# Replacements at a nanobody interface with the Vibrionaceae chaperone NapD

Target, NapD: MSEFHVCSLIVYVVAEQLESIKKTIESLPGAEVPIFGESGKLVVVLEGEQKNDIVGRFDYIKQLPGVLDTTLVYHQMEEQSELKEA

Starting nanobody (numbered sequentially): EVQLVESGGGLVQPGRSLTLSCAASGFTGIVIYYGWYRQAPGKQRELVAAIRGEKTRYADSVKGRFTISRDNAKNSIYLQMNSLRPEDTALYYCAALEYADGRLYYYWGQGTQVTVSS

Predicted structure:
């Protein structure tokens, strides 16, 4: 049974390396960068058929030289706490 | 401020069609994507369709039967569900991911029930 997973993250990078890191991320299967450029900030969307694919791509991005920090948003997976309306 | 309000659910016979609607309002930033999720009793919530710009994606279980679309003029998202099956019975949620003020925000609606039964 195939699954369909989507998650999003903000990736903070050394500003001078933004273009090269963006290209690297875009080369990953199921990865897109719809927004970028705010002083080395990239919004990344990851799609995959398995949760482990998403985790693996997140870990790869986190380890890239020039990536300073990441903030992951899980919108496919439920947290342990009850969901609340916005 | 942000609201997602689903409508269009109901009781239908197998093989029939329904159109779900999601009225969206209150965004101040850029909506990255919209999605439709569903949760059947005793099952995990699953993403069934997503739309970002002109790109659409579907779960294998609904591919070819369901179509997600967007009407920017009405700020509405739709799920056209054709050839409905009893296993499509679920609570269907509209969801959105917004990028605003340097942050990502995720929103859910309250859900609309779809029941497929003879």
């Amino acid at each position: 049974m195939s699954e369909f997973h989507v998650c999003s993250l903000i990736v903070y990078v050394v500003a001078e390396q933004l273009e090269s890191i963006k290209k690297t991320i875009e080369s990953l299967p199921g990865a897109e960068v719809p927004i970028f450029g705010e002083s080395g900030k990239l919004v990344v969307v990851l799609e995959g058929e398995q949760k482990n694919d998403i985790v693996g791509r997140f870990d790869y991005i986190k380890q890239l030289p020039g990536v300073l920090d990441t903030t992951l948003v899980y919108h496919q997976m439920e947290e342990q706490s009850e969901l609340k309306e916005a | 401020e942000v609201q997602l309000v689903e409508s269009g659910g109901g009781l239908v016979q197998p093989g029939r069609s329904l159109t779900l609607s999601c009225a969206a309002s209150g965004f101040t930033g850029i909506v990255i994507y919209y999605g439709w999720y569903r949760q059947a009793p005793g099952k995990q919530r699953e993403l069934v369709a997503a739309i970002r710009g002109e790109k659409t994606r579907y779960a294998d279980s609904v591919k070819g039967r369901f179509t997600i679309s967007r009407d920017n003029a009405k700020n509405s998202i739709y799920l056209q569900m054709n050839s409905l099956r009893p296993e499509d019975t679920a609570l269907y949620y509209c969801a959105a991911l917004e990028y605003a003020d340097g942050r990502l925000y995720y929103y859910w609606g309250q859900g609309t029930q779809v029941t497929v039964s003879s």

All structures and binding outcomes described here were computed, and none was measured.

## CDR2 and the target's acidic residues

The first mutant, K55→Y/R57→L/L104→M, was predicted to bind far more loosely than the starting baseline. Binder K55 and R57 had formed salt bridges with target E32 and E47, respectively, while binder L104 lay against target S8, L9, I10 and V73. The mutant could not be placed reliably. Losing both positive charges was a plausible cause, although no replacement was isolated.

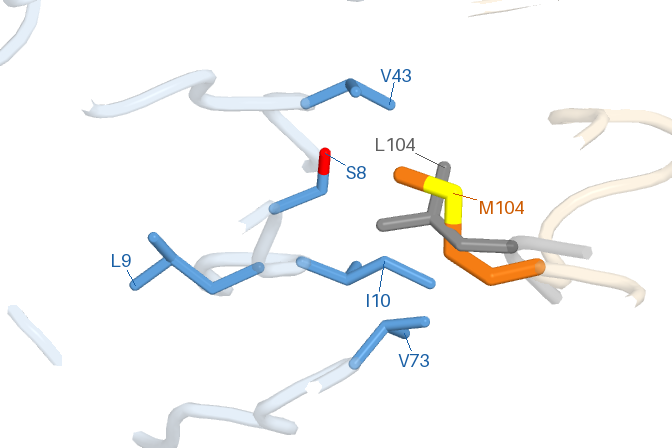
L104→M near target S8, L9, I10 and V73, with the old side chain gray, the new one orange and target residues blue. These views use one predicted model apiece and draw its polar contacts as dashes; some don't hold up in repeat predictions, and the text doesn't count them.

Modeling suggested that, upon G53→S, the binder roughly retained its affinity. Neither residue made steady contact with the target, so the small added side chain probably had little to gain or disturb. The baseline was kept.

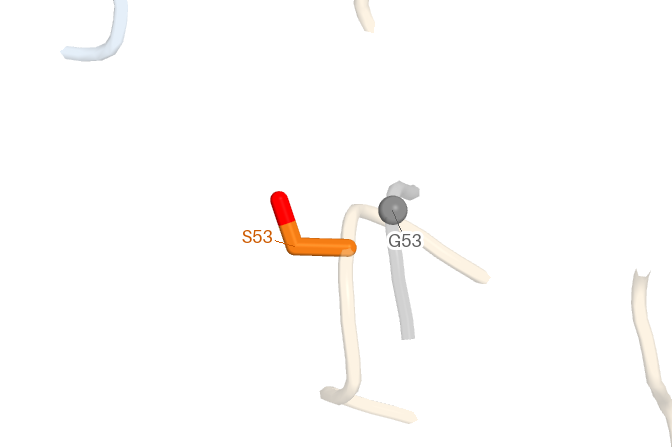
G53→S, with no target residue close enough to be drawn.

## Where CDR2 and CDR3 meet the target strands

Checked in silico, R57→Y/Y99→L looked like a large downgrade. Binder R57 had rested on target F4 while pairing with E47, and binder Y99 had covered target I35 and V43. No dependable pose emerged, perhaps because tyrosine could not supply the charge and leucine offered less surface than the ring it replaced.

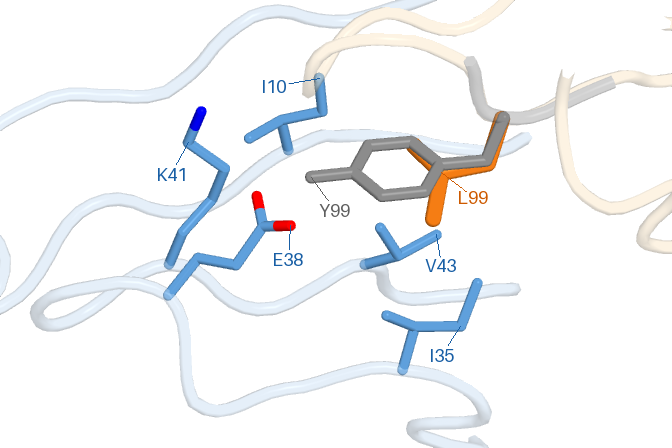
Y99→L laid onto the baseline pose, near target I10, I35 and V43.

I30→S/R52→Y/Y106→D greatly weakened predicted binding. In the baseline, binder I30 touched target I35, binder R52 paired with target E32, and binder Y106 leaned on target H75. The mutant, whose placement was uncertain, gave up nonpolar surface and a complementary charge together, so their contributions could not be separated.

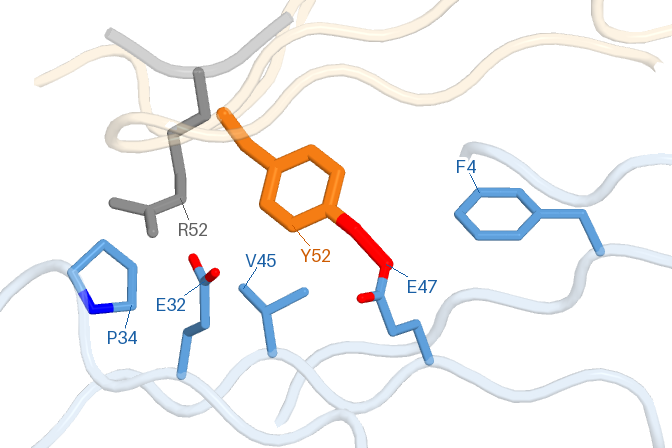
R52→Y near target E32, P34, V45 and E47.

The model suggested that Y99→D alone loosened binding sharply relative to the baseline. A short carboxylate replaced the ring that had covered target I35 and V43, and no clear binding mode remained. This hydrophobic patch probably could not repay the cost of stripping water from a charged group.

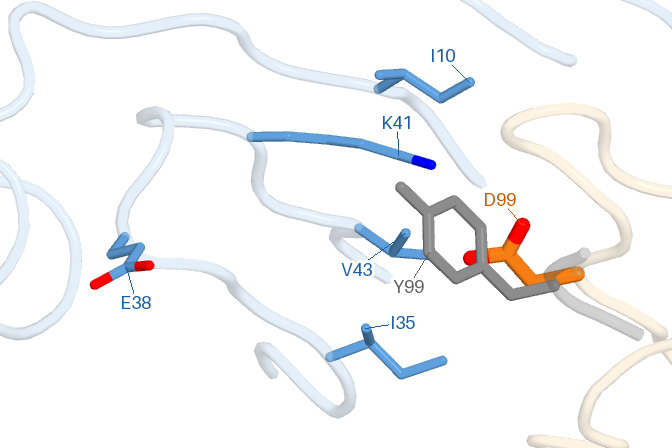
Y99→D near target I10, I35, E38, K41 and V43.

R52→S/K55→V/Y58→L was expected to weaken the complex severely. Binder R52 and K55 had both formed salt bridges with target E32, whereas binder Y58 only grazed target F4. The new contacts could not be assigned, but leaving E32 without either charged partner was a reasonable explanation.

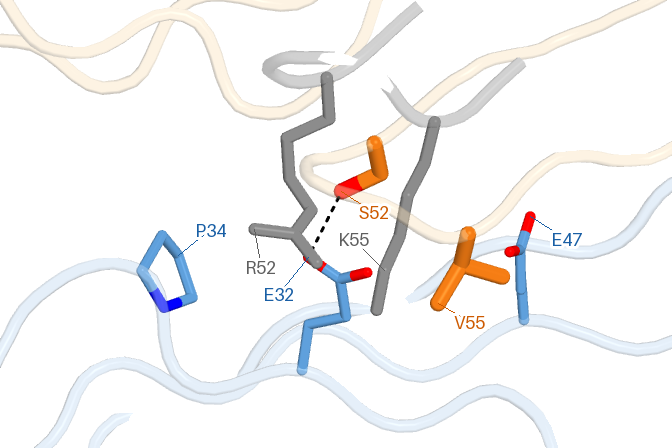
K55→V and R52→S near target E32, P34 and E47.

## The CDR3 loop and the CDR2 flank

The G102→A mutant was computed to be a looser binder than the baseline. Binder G102 had made only glancing contact with target I10, Y12 and K41, and the mutant had no reliable pose. These contacts did not explain the loss, although the loop may have needed a backbone shape that favors glycine.

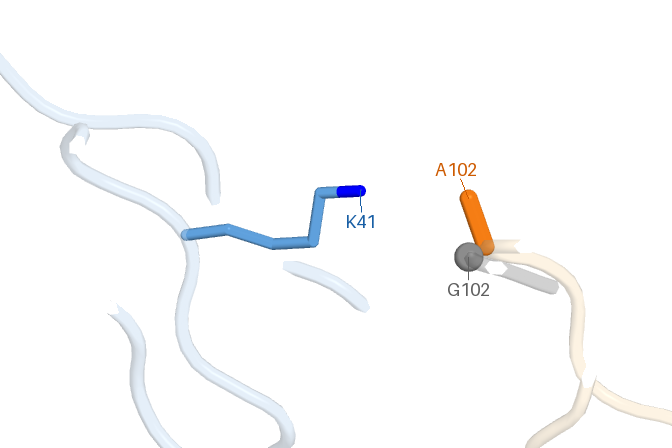
G102→A near target K41.

Upon Y106→R/Y107→D, the binder lost modeled affinity. Binder Y106 had lain against target H75, while binder Y107 had no persistent target partner. Exchanging two aromatic rings for charges may have disturbed that packing or the loop itself, but the predicted geometry was too uncertain to tell.

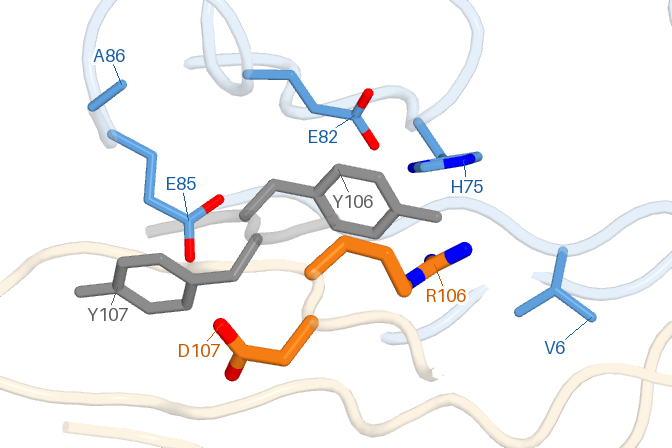
Y106→R/Y107→D with target V6, H75, E82 and E85.

Examined computationally, R57→Q/Y58→N/Y107→F appeared to be a downgrade. Of the original binder residues, only R57 had engaged the target substantially, at F4 and E47. The mutant's contacts were unresolved. Glutamine can form hydrogen bonds but no salt bridge, making position 57 a likely, though unproven, contributor.

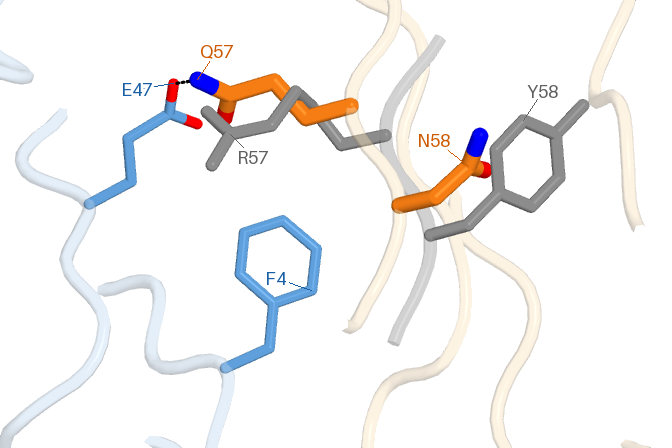
R57→Q and Y58→N near target F4 and E47.

Y99→K/R103→K markedly weakened binding in the model and left no trustworthy pose. Binder R103 had merely brushed target I10, and its replacement kept the charge, whereas binder Y99 had covered target I35 and V43. Together with Y99→D, this suggested that the patch disfavored charge of either sign.

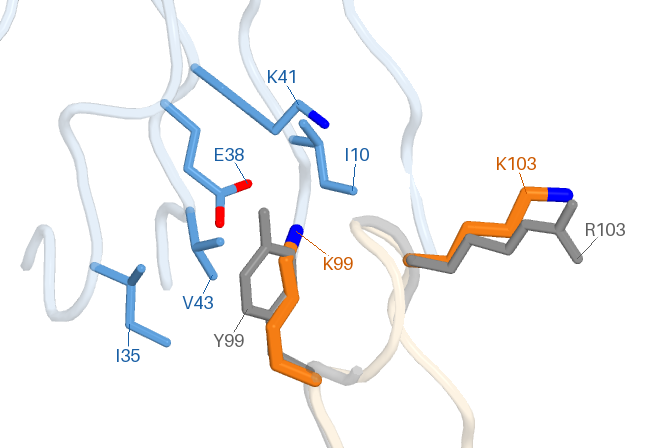
Y99→K/R103→K laid onto the baseline pose, near target I10, I35 and V43.

## The surface around target S8, V45 and H75

The modeled complex suggested that R52→H/L97→D tightened binding, and this mutant became the baseline. Binder H52 replaced the salt bridge to target E32 with a hydrogen bond and also packed against target V45. Binder L97 had scarcely reached target S8, but D97 hydrogen-bonded to target S8 and H75 and rested against the latter. New packing also appeared between binder I32, L47 and Y106 and target V43, H5 and V73, respectively. A carboxylate plausibly suited the polar serine and histidine better than leucine had, although either replacement could have contributed.

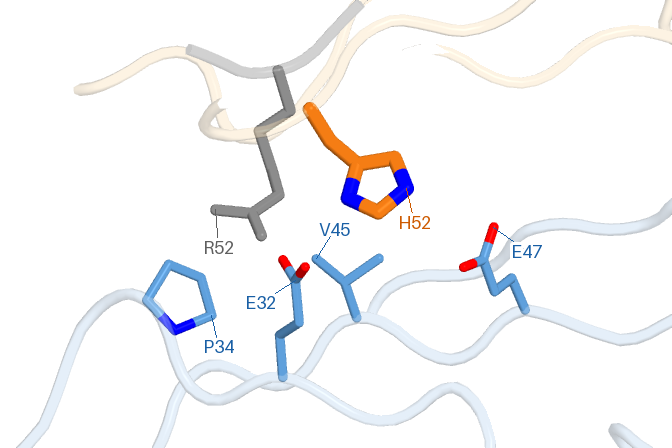
R52→H near target E32, P34, V45 and E47.

Y33→I/L104→I/Y106→A was expected to strengthen the complex and was carried forward. Binder Y33 had contacted target V6 and H75, whereas I33 sat against target V6 and V45, a plausible match for a branched aliphatic side chain. Binder I104 kept the leucine's partners. Binder A106 only skimmed target V73 and H75, giving up the tyrosine's packing on these and on target Q80 and L83. That ring was therefore dispensable in this combination, but the source of the gain was not isolated.

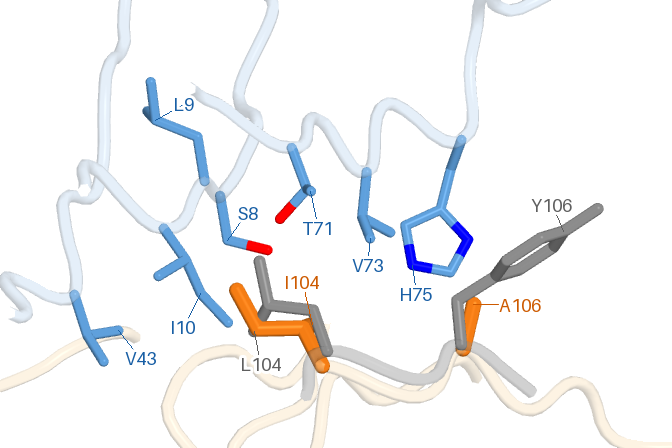
L104→I and Y106→A near target S8, L9, I10, V73 and H75.

## The target's N-terminal segment and adjoining strand

The A59→M mutant was predicted to be a tighter binder and became the baseline. Binder A59 had lightly touched target F4, and M59 made similarly marginal contact with target S2 and F4. Elsewhere, binder I32 gained packing against target S8. The local contacts did not account for the improvement, which may have reflected a small shift in how the binder sat.

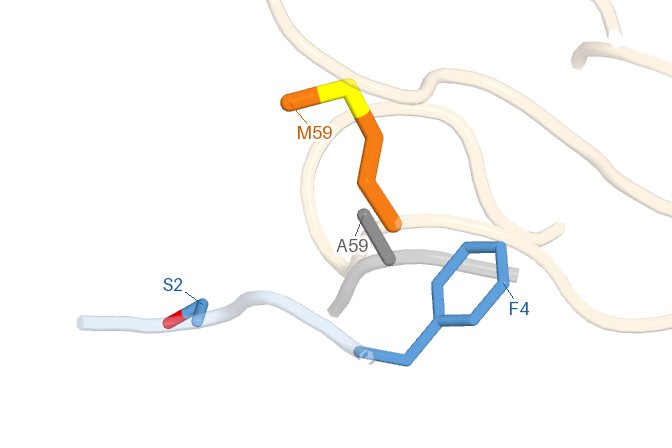
A59→M near target S2 and F4.

Modeling indicated that, upon G53→Y/I104→L, the binder lost much of its affinity. Binder G53 had just reached target E32, and binder I104 had lain against target S8, L9, I10 and V73. The mutant could not be positioned with confidence. Because leucine had made those same contacts in earlier baselines, suspicion fell on position 53, which had tolerated serine but may have lacked room for a ring.

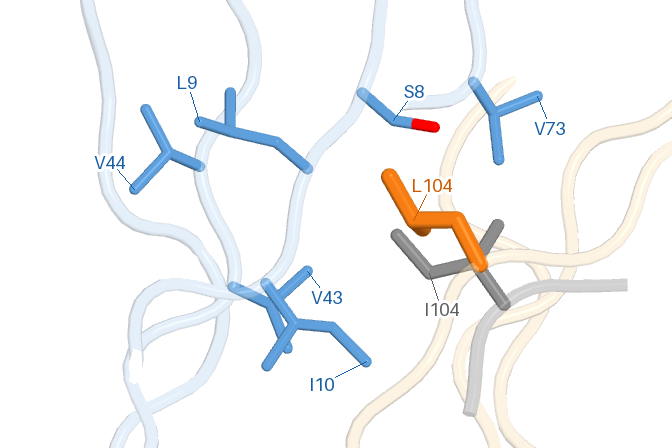
I104→L laid onto the baseline pose, near target S8, L9, I10 and V73.

In silico, I33→S/R57→W/M59→T looked like a major downgrade. Binder I33 had packed against target V6 and V45, binder R57 had paired with target E47, and binder M59 had grazed target S2 and F4. No credible arrangement was found for the mutant. Its loss was consistent with every other mutant lacking R57, although each had carried additional replacements.

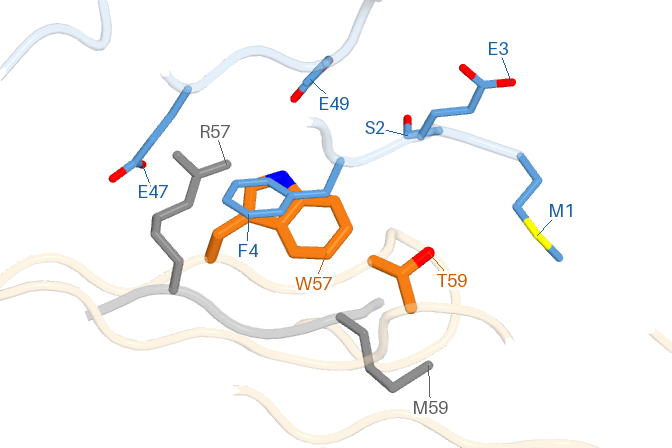
R57→W and M59→T near target S2, F4, E47 and E49.

## Binder positions 97 and 52

D97→T greatly weakened computed binding. Binder D97 had hydrogen-bonded to both target S8 and H75, whereas T97 kept only the bond to H75. Binder I32 also lost its packing on target S8 and V43, as did binder L47 on target Q76. This single replacement suggested that the carboxylate, by engaging two polar partners at once, helped seat the surrounding interface.

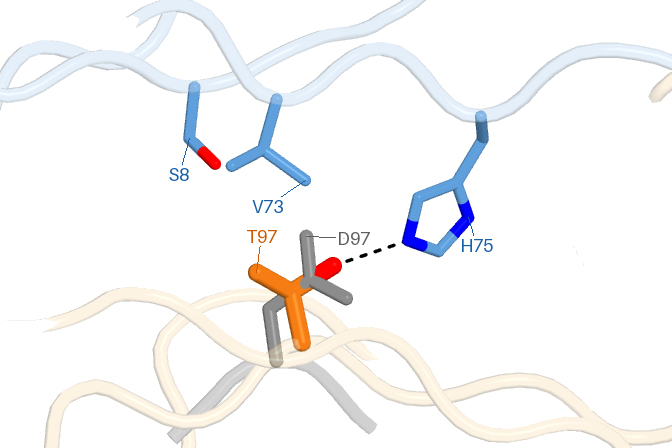
D97→T near target S8, V73 and H75.

The modeled complex indicated that K55→R/D97→L bound far more loosely than the baseline. Binder K55 had only skirted target E32 and E47, and R55 added equally faint contacts with target G30 and A31. Binder L97 rested on target H75 but made neither hydrogen bond. Binder W108 gained packing on target M77, while binder I32 and L47 lost theirs on target S8 and Q76, respectively. As with threonine, losing aspartate's paired hydrogen bonds seemed the likelier cause, even though leucine was the starting residue.

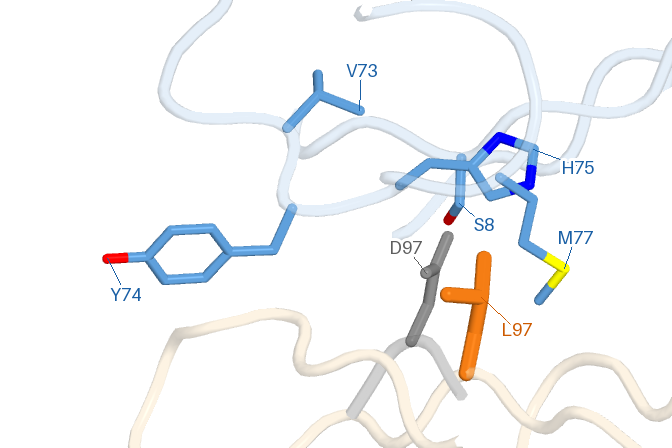
D97→L near target S8, V73, H75 and M77.

H52→L/Y99→I/R103→L was expected to weaken the complex greatly. Binder H52 had hydrogen-bonded to target E32 and E47, whereas L52 offered only packing, against target V6, V45 and E47. Binder I99 kept target I35 and V43 but lost the tyrosine's contact with I10, and binder position 103 remained peripheral. Binder K55 gained packing on target E32, while binder I32 and L47 again lost target S8 and Q76. Unsatisfied carboxylates and reduced hydrophobic coverage may both have mattered.

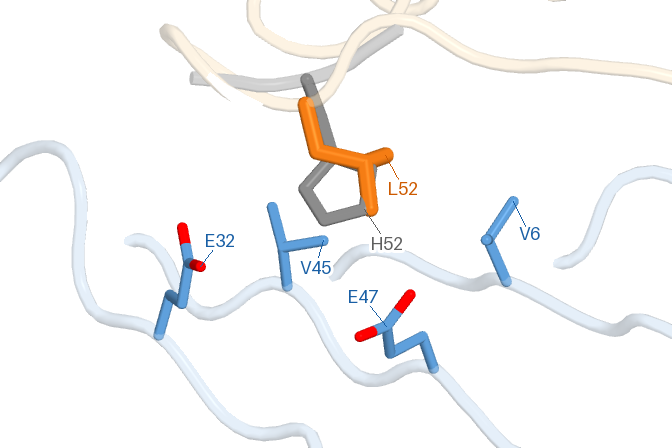
H52→L near target V6, E32, V45 and E47.

## The whole interface

The best design carried Y33→I/R52→H/A59→M/L97→D/L104→I/Y106→A. It was predicted to bind far better than the starting nanobody, with a confidently modeled interface.

Its sequence: EVQLVESGGGLVQPGRSLTLSCAASGFTGIVIIYGWYRQAPGKQRELVAAIHGEKTRYMDSVKGRFTISRDNAKNSIYLQMNSLRPEDTALYYCAADEYADGRIYAYWGQGTQVTVSS

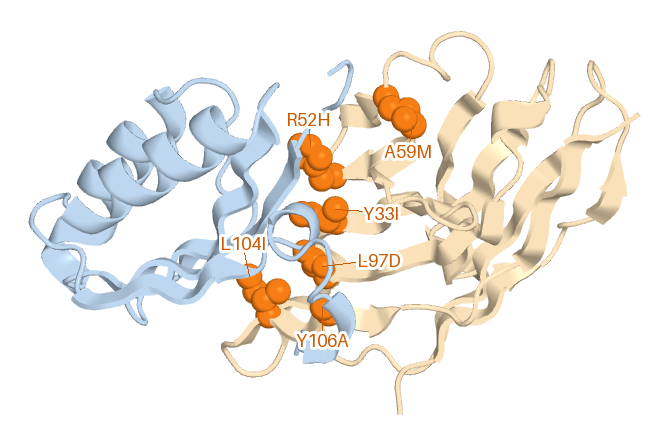
The whole final complex, with the target pale blue, the binder pale orange and side chains that differ from the start as orange spheres.

The predictions favored hydrophobic coverage of the target's strands: binder I32 on target S8 and V43, binder I33 on target V6 and V45, an aromatic Y99 across target I10, I35 and V43, and an aliphatic residue at binder position 104 against target S8 to I10 and V73. The framework extended this surface, with binder L47 on target F4, V6 and Q76, and binder Y37 and W108 on target H75. Methionine was favored at binder position 59, for unclear reasons.

The target's polar groups appeared to need matched partners. Aspartate at binder position 97, bonding to target S8 and H75, had the most direct support. Combined replacements also pointed to a hydrogen-bonding histidine at binder position 52 for target E32 and E47, and to arginine at binder position 57 for target F4 and E47. In the binder, the predictions argued against threonine or leucine at 97, charge at 99, alanine in place of G102 and, less certainly, bulk at 53 or removal of the CDR2 partners of the target's glutamates.